Biochemist: The target is a glutaredoxin domain-containing protein from Flavobacteriaceae: MKKSTAIILFLMLCLGQQLSAQQNQSKTTPVSEKKVMIVYGSDECHHCTDTKKYLKENNIEFVFYDIDKNQEALKEMLFKLKNANISLNNLSIPVIDKQGVIFTNDIPFEAFLKKLN

The starting nanobody, numbered sequentially along its chain, is: EVQLVESGGGLVQPGGSLRLSCAASGFTISDNAMSWVRQAPGKGLEWIGKIGTGGSTLYNPSLQSLVTISRDNSKNTLYLQMNSLRAEDTATYYCARGIAFGPSSMGYWGQGTTVTVSS

Predicted complex (target, then binder):
């Protein structure tokens, strides 16, 4: 009984040709179920590169969009800023989407970095 | 040497229209995203919009009904058309290579051209 059940599960999960395909499919578990931090900035922006370094050093998962090169990311950033009632006057990058909370690099940079934790 | 030179500023009456020019040298404008920004007296920088390498435009939503960005690749020149001008549109207008928002945005900027909207 237990050995027969284990063999069936083993064959269905590990040795069946369709189970190998399903293992590959489980590898595609959508990351979108967890909102990762989004960083909108530019590779030519010193504060943007320092922000990426800080996030990596603190093991904070993030996605970076270069708004100079990616028009859809720029459009997305502008939409989020409008919805958050954040003016484009004197706007400083990077712009952060931290699980739906939108903020910008509008305070001293060390204090800005602390908000990323 | 990369240079951007804005021109076409001046005095205009409320409700008027104006076209600004940005002559680029040292690079090809069609190979780059190009932006217009402005700074009203005593205010911070305000991004107006951009034109991408394929010619697609994107504008600050608060300004998009008033402005049109275009370019003439044969003249390596960027344009800003402004219509229905108001006193609050008085500013120095700059063109820039790339997306240029504020001090943390790096790129080549021109010297600016001043637009005054006054009766």
């Amino acid at each position: 009984m237990k050995k027969s059940t284990a063999i069936i599960l083993f064959l269905m999960l590990c040795l069946g040709q369709q189970l190998s395909a399903q293992q590959n499919q489980s590898k595609t578990t959508p990351v979108s179920e967890k909102k990762v931090m989004i960083v909108y900035g530019s590779d030519e922006c010193h504060h943007c590169t320092d922000t990426k370094k800080y996030l990596k050093e603190n093991n904070i998962e993030f996605v970076f969009y270069d708004i100079d090169k990616n028009q859809e990311a720029l459009k997305e950033m502008l939409f989020k800023l409008k919805n958050a009632n954040i003016s484009l006057n004197n706007l400083s990058i990077p712009v952060i989407d931290k699980q739906g909370v939108i903020f910008t690099n509008d305070i001293p940079f060390e204090a800005f970095l602390k908000k990323l934790n | 040497e990369v240079q951007l030179v804005e021109s076409g500023g001046g005095l205009v009456q409320p409700g008027g229209s104006l076209r600004l020019s940005c002559a680029a040298s040292g690079f090809t404008i069609s190979d780059n995203a190009m932006s217009w920004v402005r700074q009203a007296p005593g205010k911070g920088l305000e991004w107006i919009g951009k034109i991408g390498t394929g010619g697609s435009t994107l504008y600050n939503p608060s300004l998009q009904s008033l402005v049109t960005i275009s370019r003439d690749n044969s003249k390596n020149t960027l344009y800003l058309q402004m219509n229905s001008l108001r006193a609050e549109d008085t500013a120095t207008y700059y063109c820039a290579r790339g997306i240029a928002f504020g001090p943390s945005s790096m790129g080549y900027w021109g010297q600016g051209t001043t637009v005054t909207v006054s009766s």

Structural biologist: All structures and changes in binding here are predicted, not measured.

Biochemist: The binder's Gly98, in CDR3, just grazes target Asp68. With Gly98 to Thr, is binding tightened or loosened?

Structural biologist: Loosened, by the look of the prediction. No reliable binding arrangement emerges, perhaps because this position has little room for a side chain.

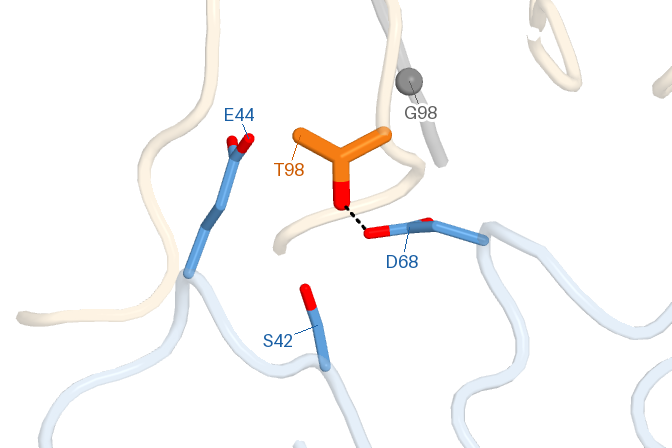
Gly98 to Thr, with the old residue gray, the new one orange, and target Ser42, Glu44 and Asp68 blue. These views use one predicted model apiece and draw its polar contacts as dashes; only those that persist from model to model count as bonds in the text.

Biochemist: In CDR3, Ile99 rests against target Ile67, Asp68 and Leu74, its backbone hydrogen-bonding to Asp68, while Gly102 pairs backbones with target Leu91. Do Ile99 to Arg and Gly102 to Asp make the binder less sticky?

Structural biologist: Yes, predicted to be less sticky, with no dependable pose. Both put charge near hydrophobic target residues, so either could be responsible.

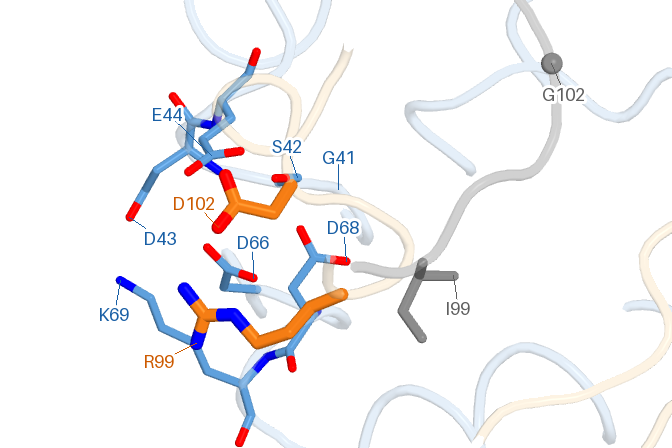
Ile99 to Arg and Gly102 to Asp, overlaid on the template's pose, with target Glu44, Asp66 and Asp68.

Biochemist: Does it bind better with just Ile99 to Glu, at that same patch?

Structural biologist: No, it is predicted to bind worse, and its placement becomes uncertain. A carboxylate probably suits neither the greasy surface nor the target's acidic Asp68.

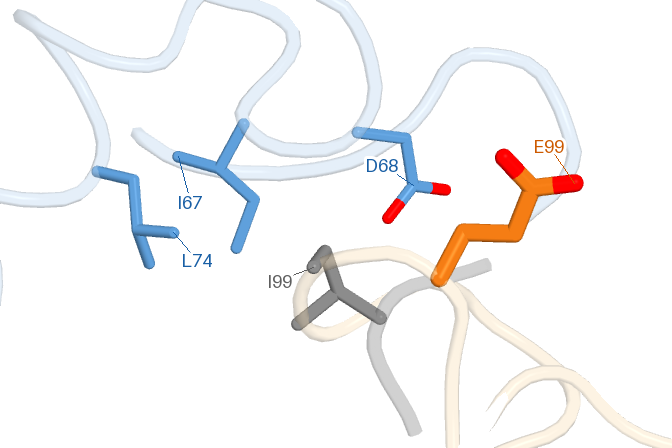
Ile99 to Glu, with target Ile67, Asp68 and Leu74.

Biochemist: Leu58, in CDR2, lies against the target's helical Leu74, Lys75 and Leu78. Does Leu58 to Tyr, with Gly98 to Ile beside target Asp68, tighten or loosen binding?

Structural biologist: The model suggests it loosens, and finds no convincing pose. Crowding at position 98 would fit the threonine result, though the tyrosine may contribute.

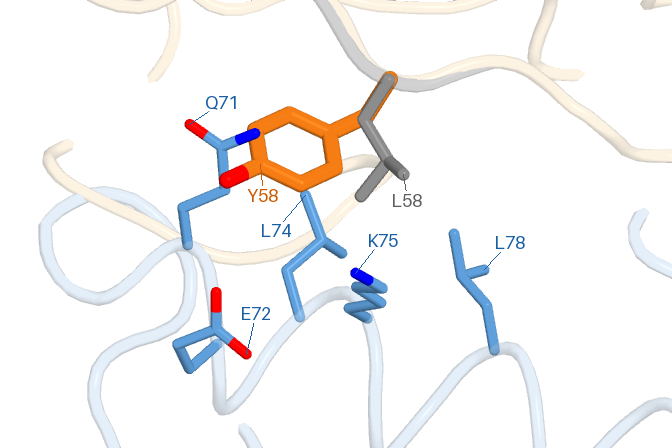
Leu58 to Tyr, overlaid on the template's pose, with target Leu74, Lys75 and Leu78.

Biochemist: Ala33, in CDR1, only brushes target Asp68. Is the Ala33 to Gly mutant less sticky?

Structural biologist: No, it is predicted to be far stickier, and becomes the template. Gly33 makes no lasting contact, but the binder shifts. Its Trp47 reaches target Leu88, Lys50 hydrogen-bonds to the backbone of target Ile67, and Ser56's backbone bonds to target Gln71. Losing the methyl may let the whole face settle better.

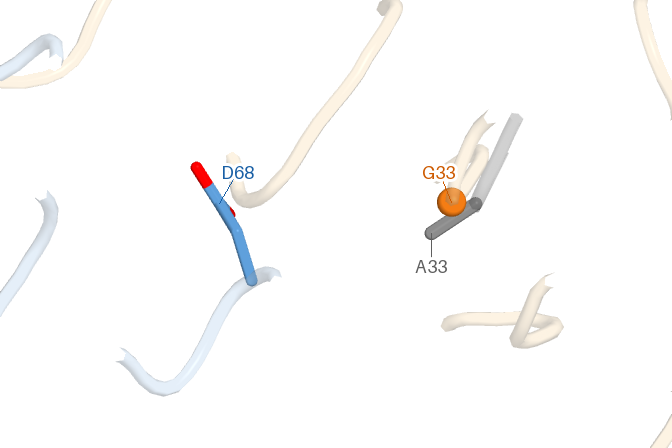
Ala33 to Gly, with target Asp68.

Biochemist: In CDR3, Phe101 nestles among target Ile67, Leu74, Met77, Leu91 and Ile93, and Ser104 hydrogen-bonds to that last residue's backbone. Is binding better with Phe101 to Leu and Ser104 to Phe?

Structural biologist: No, computed to be far worse, without a trustworthy pose. Leucine may underfill the hydrophobic pocket, or phenylalanine may crowd position 104.

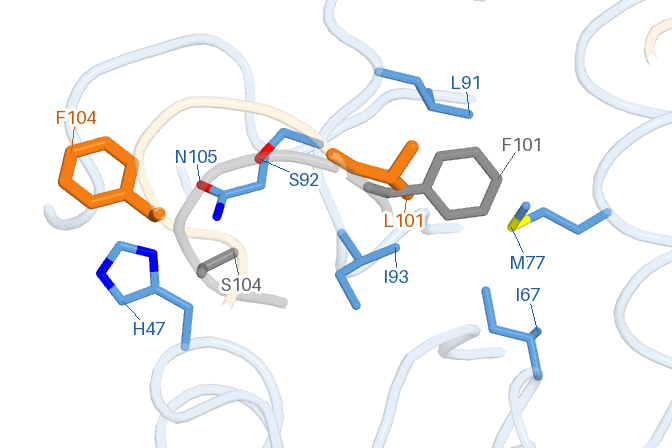
Phe101 to Leu and Ser104 to Phe, with target His47, Ile67, Met77, Leu91 and Ile93.

Biochemist: Ser56, in CDR2, bonds through its backbone to target Gln71. Does Ser56 to Ile tighten or loosen binding?

Structural biologist: It is expected to loosen it. Ile56 merely skims Gln71, and the binder's Lys50 loses a hydrogen bond to that glutamine. The branched, nonpolar side chain probably disturbs this polar network.

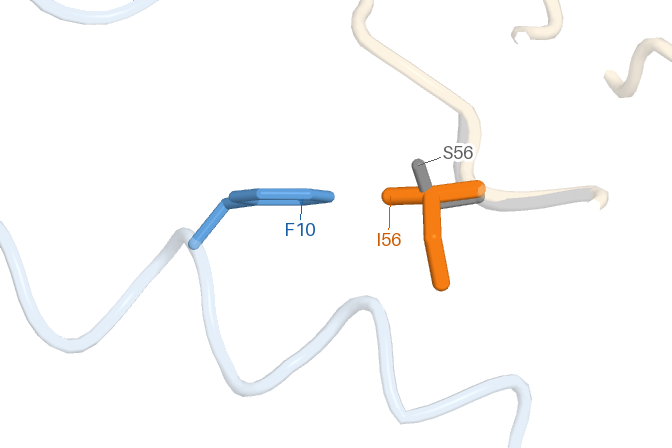
Ser56 to Ile, with the template overlaid on the new pose and target Phe10 drawn.

Biochemist: The binder's Leu58 now touches target Gln71, Leu74 and Lys75, and Ser104 still bonds to target Ile93. Do Leu58 to Gln and Ser104 to Met make it less sticky?

Structural biologist: Yes, far less sticky in the prediction, with no settled placement. Lost hydrophobic contact at 58 or added bulk at 104 could explain it.

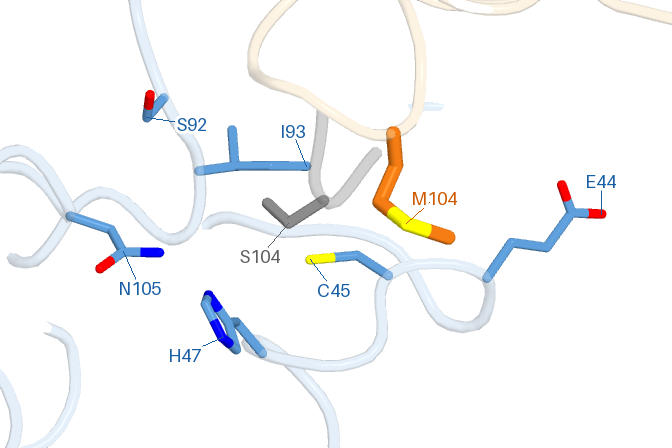
Ser104 to Met, with target Cys45, His47 and Ile93.

Biochemist: Thr57, in CDR2, grazes target Gln71. Is binding better with Thr57 to Ala plus Ser104 to Ala, at that Ile93 contact?

Structural biologist: Yes, predicted to be better, and both changes enter the template. Ala57 still grazes Gln71, Ala104 sits against target His47, and Lys50 gains a backbone hydrogen bond to target Gln71. Smaller side chains may allow a closer fit, but neither change can take sole credit.

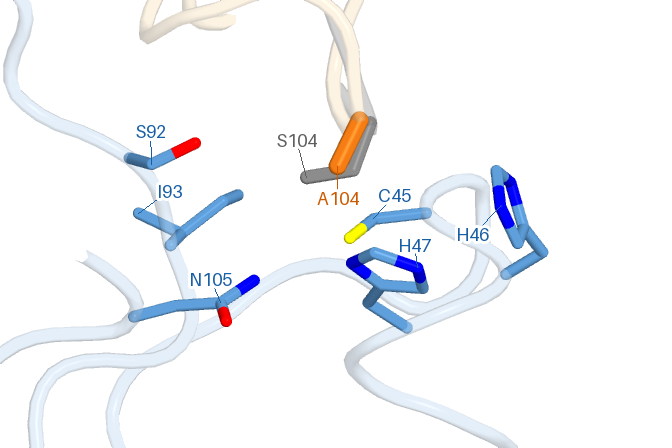
Ser104 to Ala, with target His47, Ser92 and Ile93.

Biochemist: Met106, in CDR3, has no consistent target contact. With Met106 to Ser, is binding tightened or loosened?

Structural biologist: Seemingly neither, as modelled, so the template keeps methionine. Serine only just reaches target Glu44, which suggests a peripheral position.

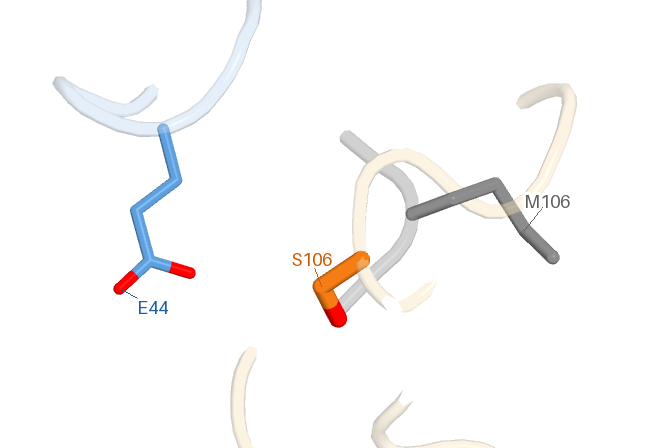
Met106 to Ser, with the template overlaid on the new pose and target Glu44 drawn.

Biochemist: The binder's Ala57 brushes target Gln71, and Gly102 pairs backbones with target Leu91. With Ala57 back to Thr and Gly102 to Ser, is it less sticky?

Structural biologist: Yes, computed to be less sticky. Thr57 still brushes Gln71, but Ser102 loses the pairing and only skims target Leu91 and Ser92. Trp47 also leaves target Leu74, and Lys50 loses its backbone bond to target Gln71. Glycine may permit the backbone shape that pairing needs, although its effect isn't isolated.

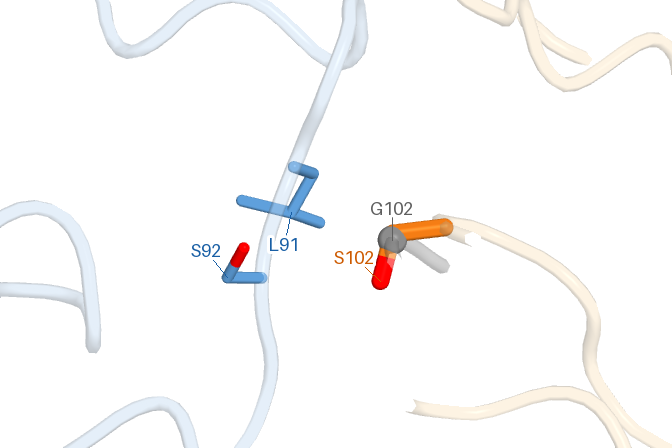
Gly102 to Ser, with target Leu91 and Ser92.

Biochemist: Ile99 still rests on target Ile67, Asp68 and Leu74. Does the binder do better with Ile99 to Asp?

Structural biologist: No, predicted binding is far worse. Asp99 keeps only the Ile67 contact, Trp47 leaves target Leu74, and Lys50 loses both bonds to target Gln71. As with glutamate, burying a negative charge beside target Asp68 is probably costly.

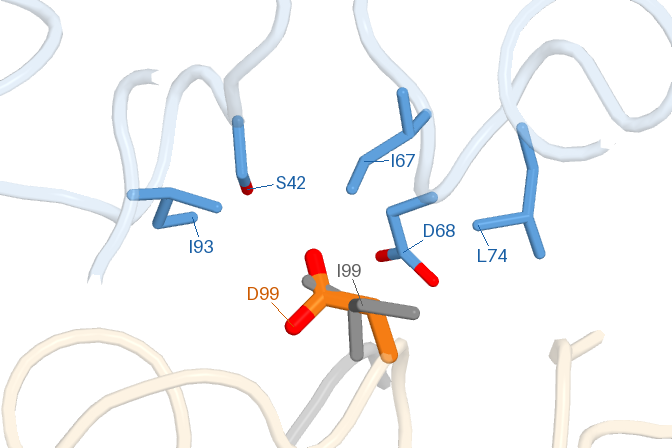
Ile99 to Asp, with target Ile67, Asp68 and Leu74.

Biochemist: Starting from those same contacts, does Ile99 to Ala tighten or loosen binding?

Structural biologist: It tightens it, by the look of the model, and this mutant becomes the template. Ala99 touches target Ile67 and bonds through its backbone to target Asp68. Leu58 gains target Leu78, while Trp47 loses target Leu74. Isoleucine's bulk seems unnecessary, and a small, uncharged residue may seat the backbone better.

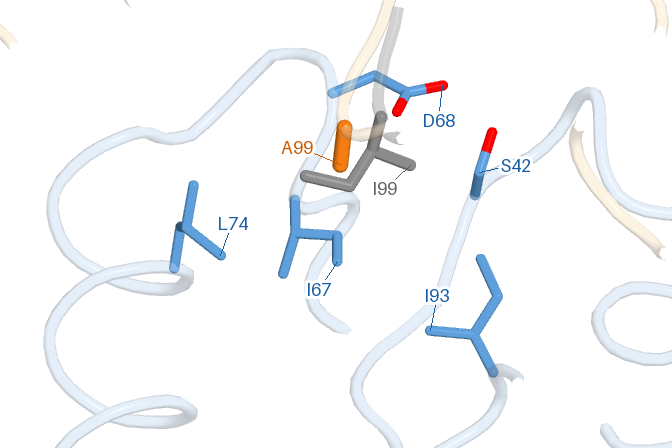
Ile99 to Ala, with target Ile67, Asp68 and Leu74.

Biochemist: With Ala99 now against target Ile67 and Asp68, does Ala99 to Lys make the binder less sticky?

Structural biologist: Yes, predicted to be far less sticky. Lys99 forms salt bridges with target Glu44 and Asp68, and neighbouring Ala100 gains a backbone bond to Asp68. However, Lys50 loses a bond to target Gln71, Phe101 leaves target Ile93, and Gly102 unpairs from target Leu91. Accommodating lysine apparently disrupts contacts worth more than the salt bridges.

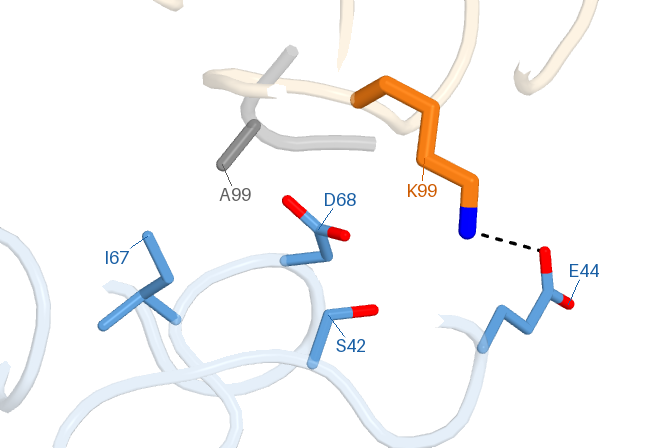
Ala99 to Lys, with target Glu44, Ile67 and Asp68.

Biochemist: Gly52, in CDR2, lightly touches target Gln71, as Gly98 does target Asp68. Is binding better with Gly52 to His and Gly98 to Asn?

Structural biologist: No, modelled as far worse. His52 leans on Gln71, and Asn98 meets Asp68 and hydrogen-bonds to target Glu44. Yet the binder's Lys50 loses its packing against Asp68 and both bonds to Gln71. Either new side chain may be wedging the surfaces apart.

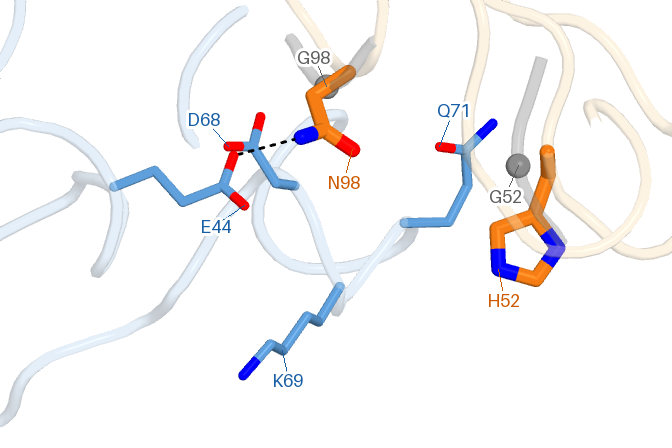
Gly52 to His and Gly98 to Asn, with target Glu44, Asp68 and Gln71.

Biochemist: Lys50 itself, in CDR2, bonds to the backbones of target Ile67 and Asp68, lies against Asp68 and Leu74, and bonds twice to Gln71. With Lys50 to Arg, is binding tightened or loosened?

Structural biologist: Greatly loosened, according to the prediction. Arginine keeps most contacts but loses the bond to Ile67 and the backbone bond to Gln71. The charge is unchanged, so its broader guanidinium group probably fits this site poorly.

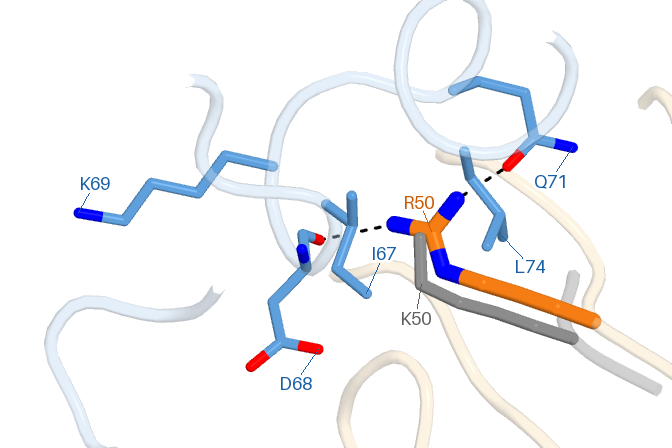
Lys50 to Arg, with target Ile67, Asp68, Gln71 and Leu74.

Biochemist: Which design ranks highest overall?

Structural biologist: The template carrying Ala33 to Gly, Thr57 to Ala, Ile99 to Ala and Ser104 to Ala. Its interface is confidently modelled, and it is predicted to bind far better than the start: EVQLVESGGGLVQPGGSLRLSCAASGFTISDNGMSWVRQAPGKGLEWIGKIGTGGSALYNPSLQSLVTISRDNSKNTLYLQMNSLRAEDTATYYCARGAAFGPASMGYWGQGTTVTVSS

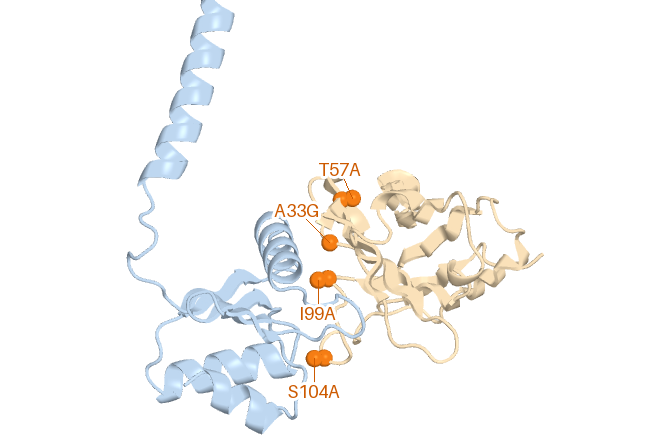
The final complex, with the target pale blue, the binder pale orange and the changed side chains as orange spheres.

Biochemist: What does this target want from a binder?

Structural biologist: The predictions favor hydrophobic contacts beside a precise polar network. The binder's aromatic Phe101 sits among target Ile67, Leu74, Met77, Leu91 and Ile93. Leu58 covers the helix from target Gln71 to Leu78, and framework Trp47 and Asn60 meet target Leu88. Lysine at 50, rather than arginine, ties together target Ile67, Asp68 and Gln71, while Arg97 forms a salt bridge with target Glu44. The backbones of binder Leu45, Ser56, Ala99 and Gly102 bond to target Asn90, Gln71, Asp68 and Leu91, respectively.

Around these anchors, the predictions favor small binder residues: glycine at 33 and 98, serine at 56 and alanine at 99. Paired changes suggest, less firmly, glycine at 52 and 102 and alanine at 57 and 104. The models disfavor either charge at 99, despite the target's acids nearby, and added bulk that gains a local contact at the expense of the Lys50 network.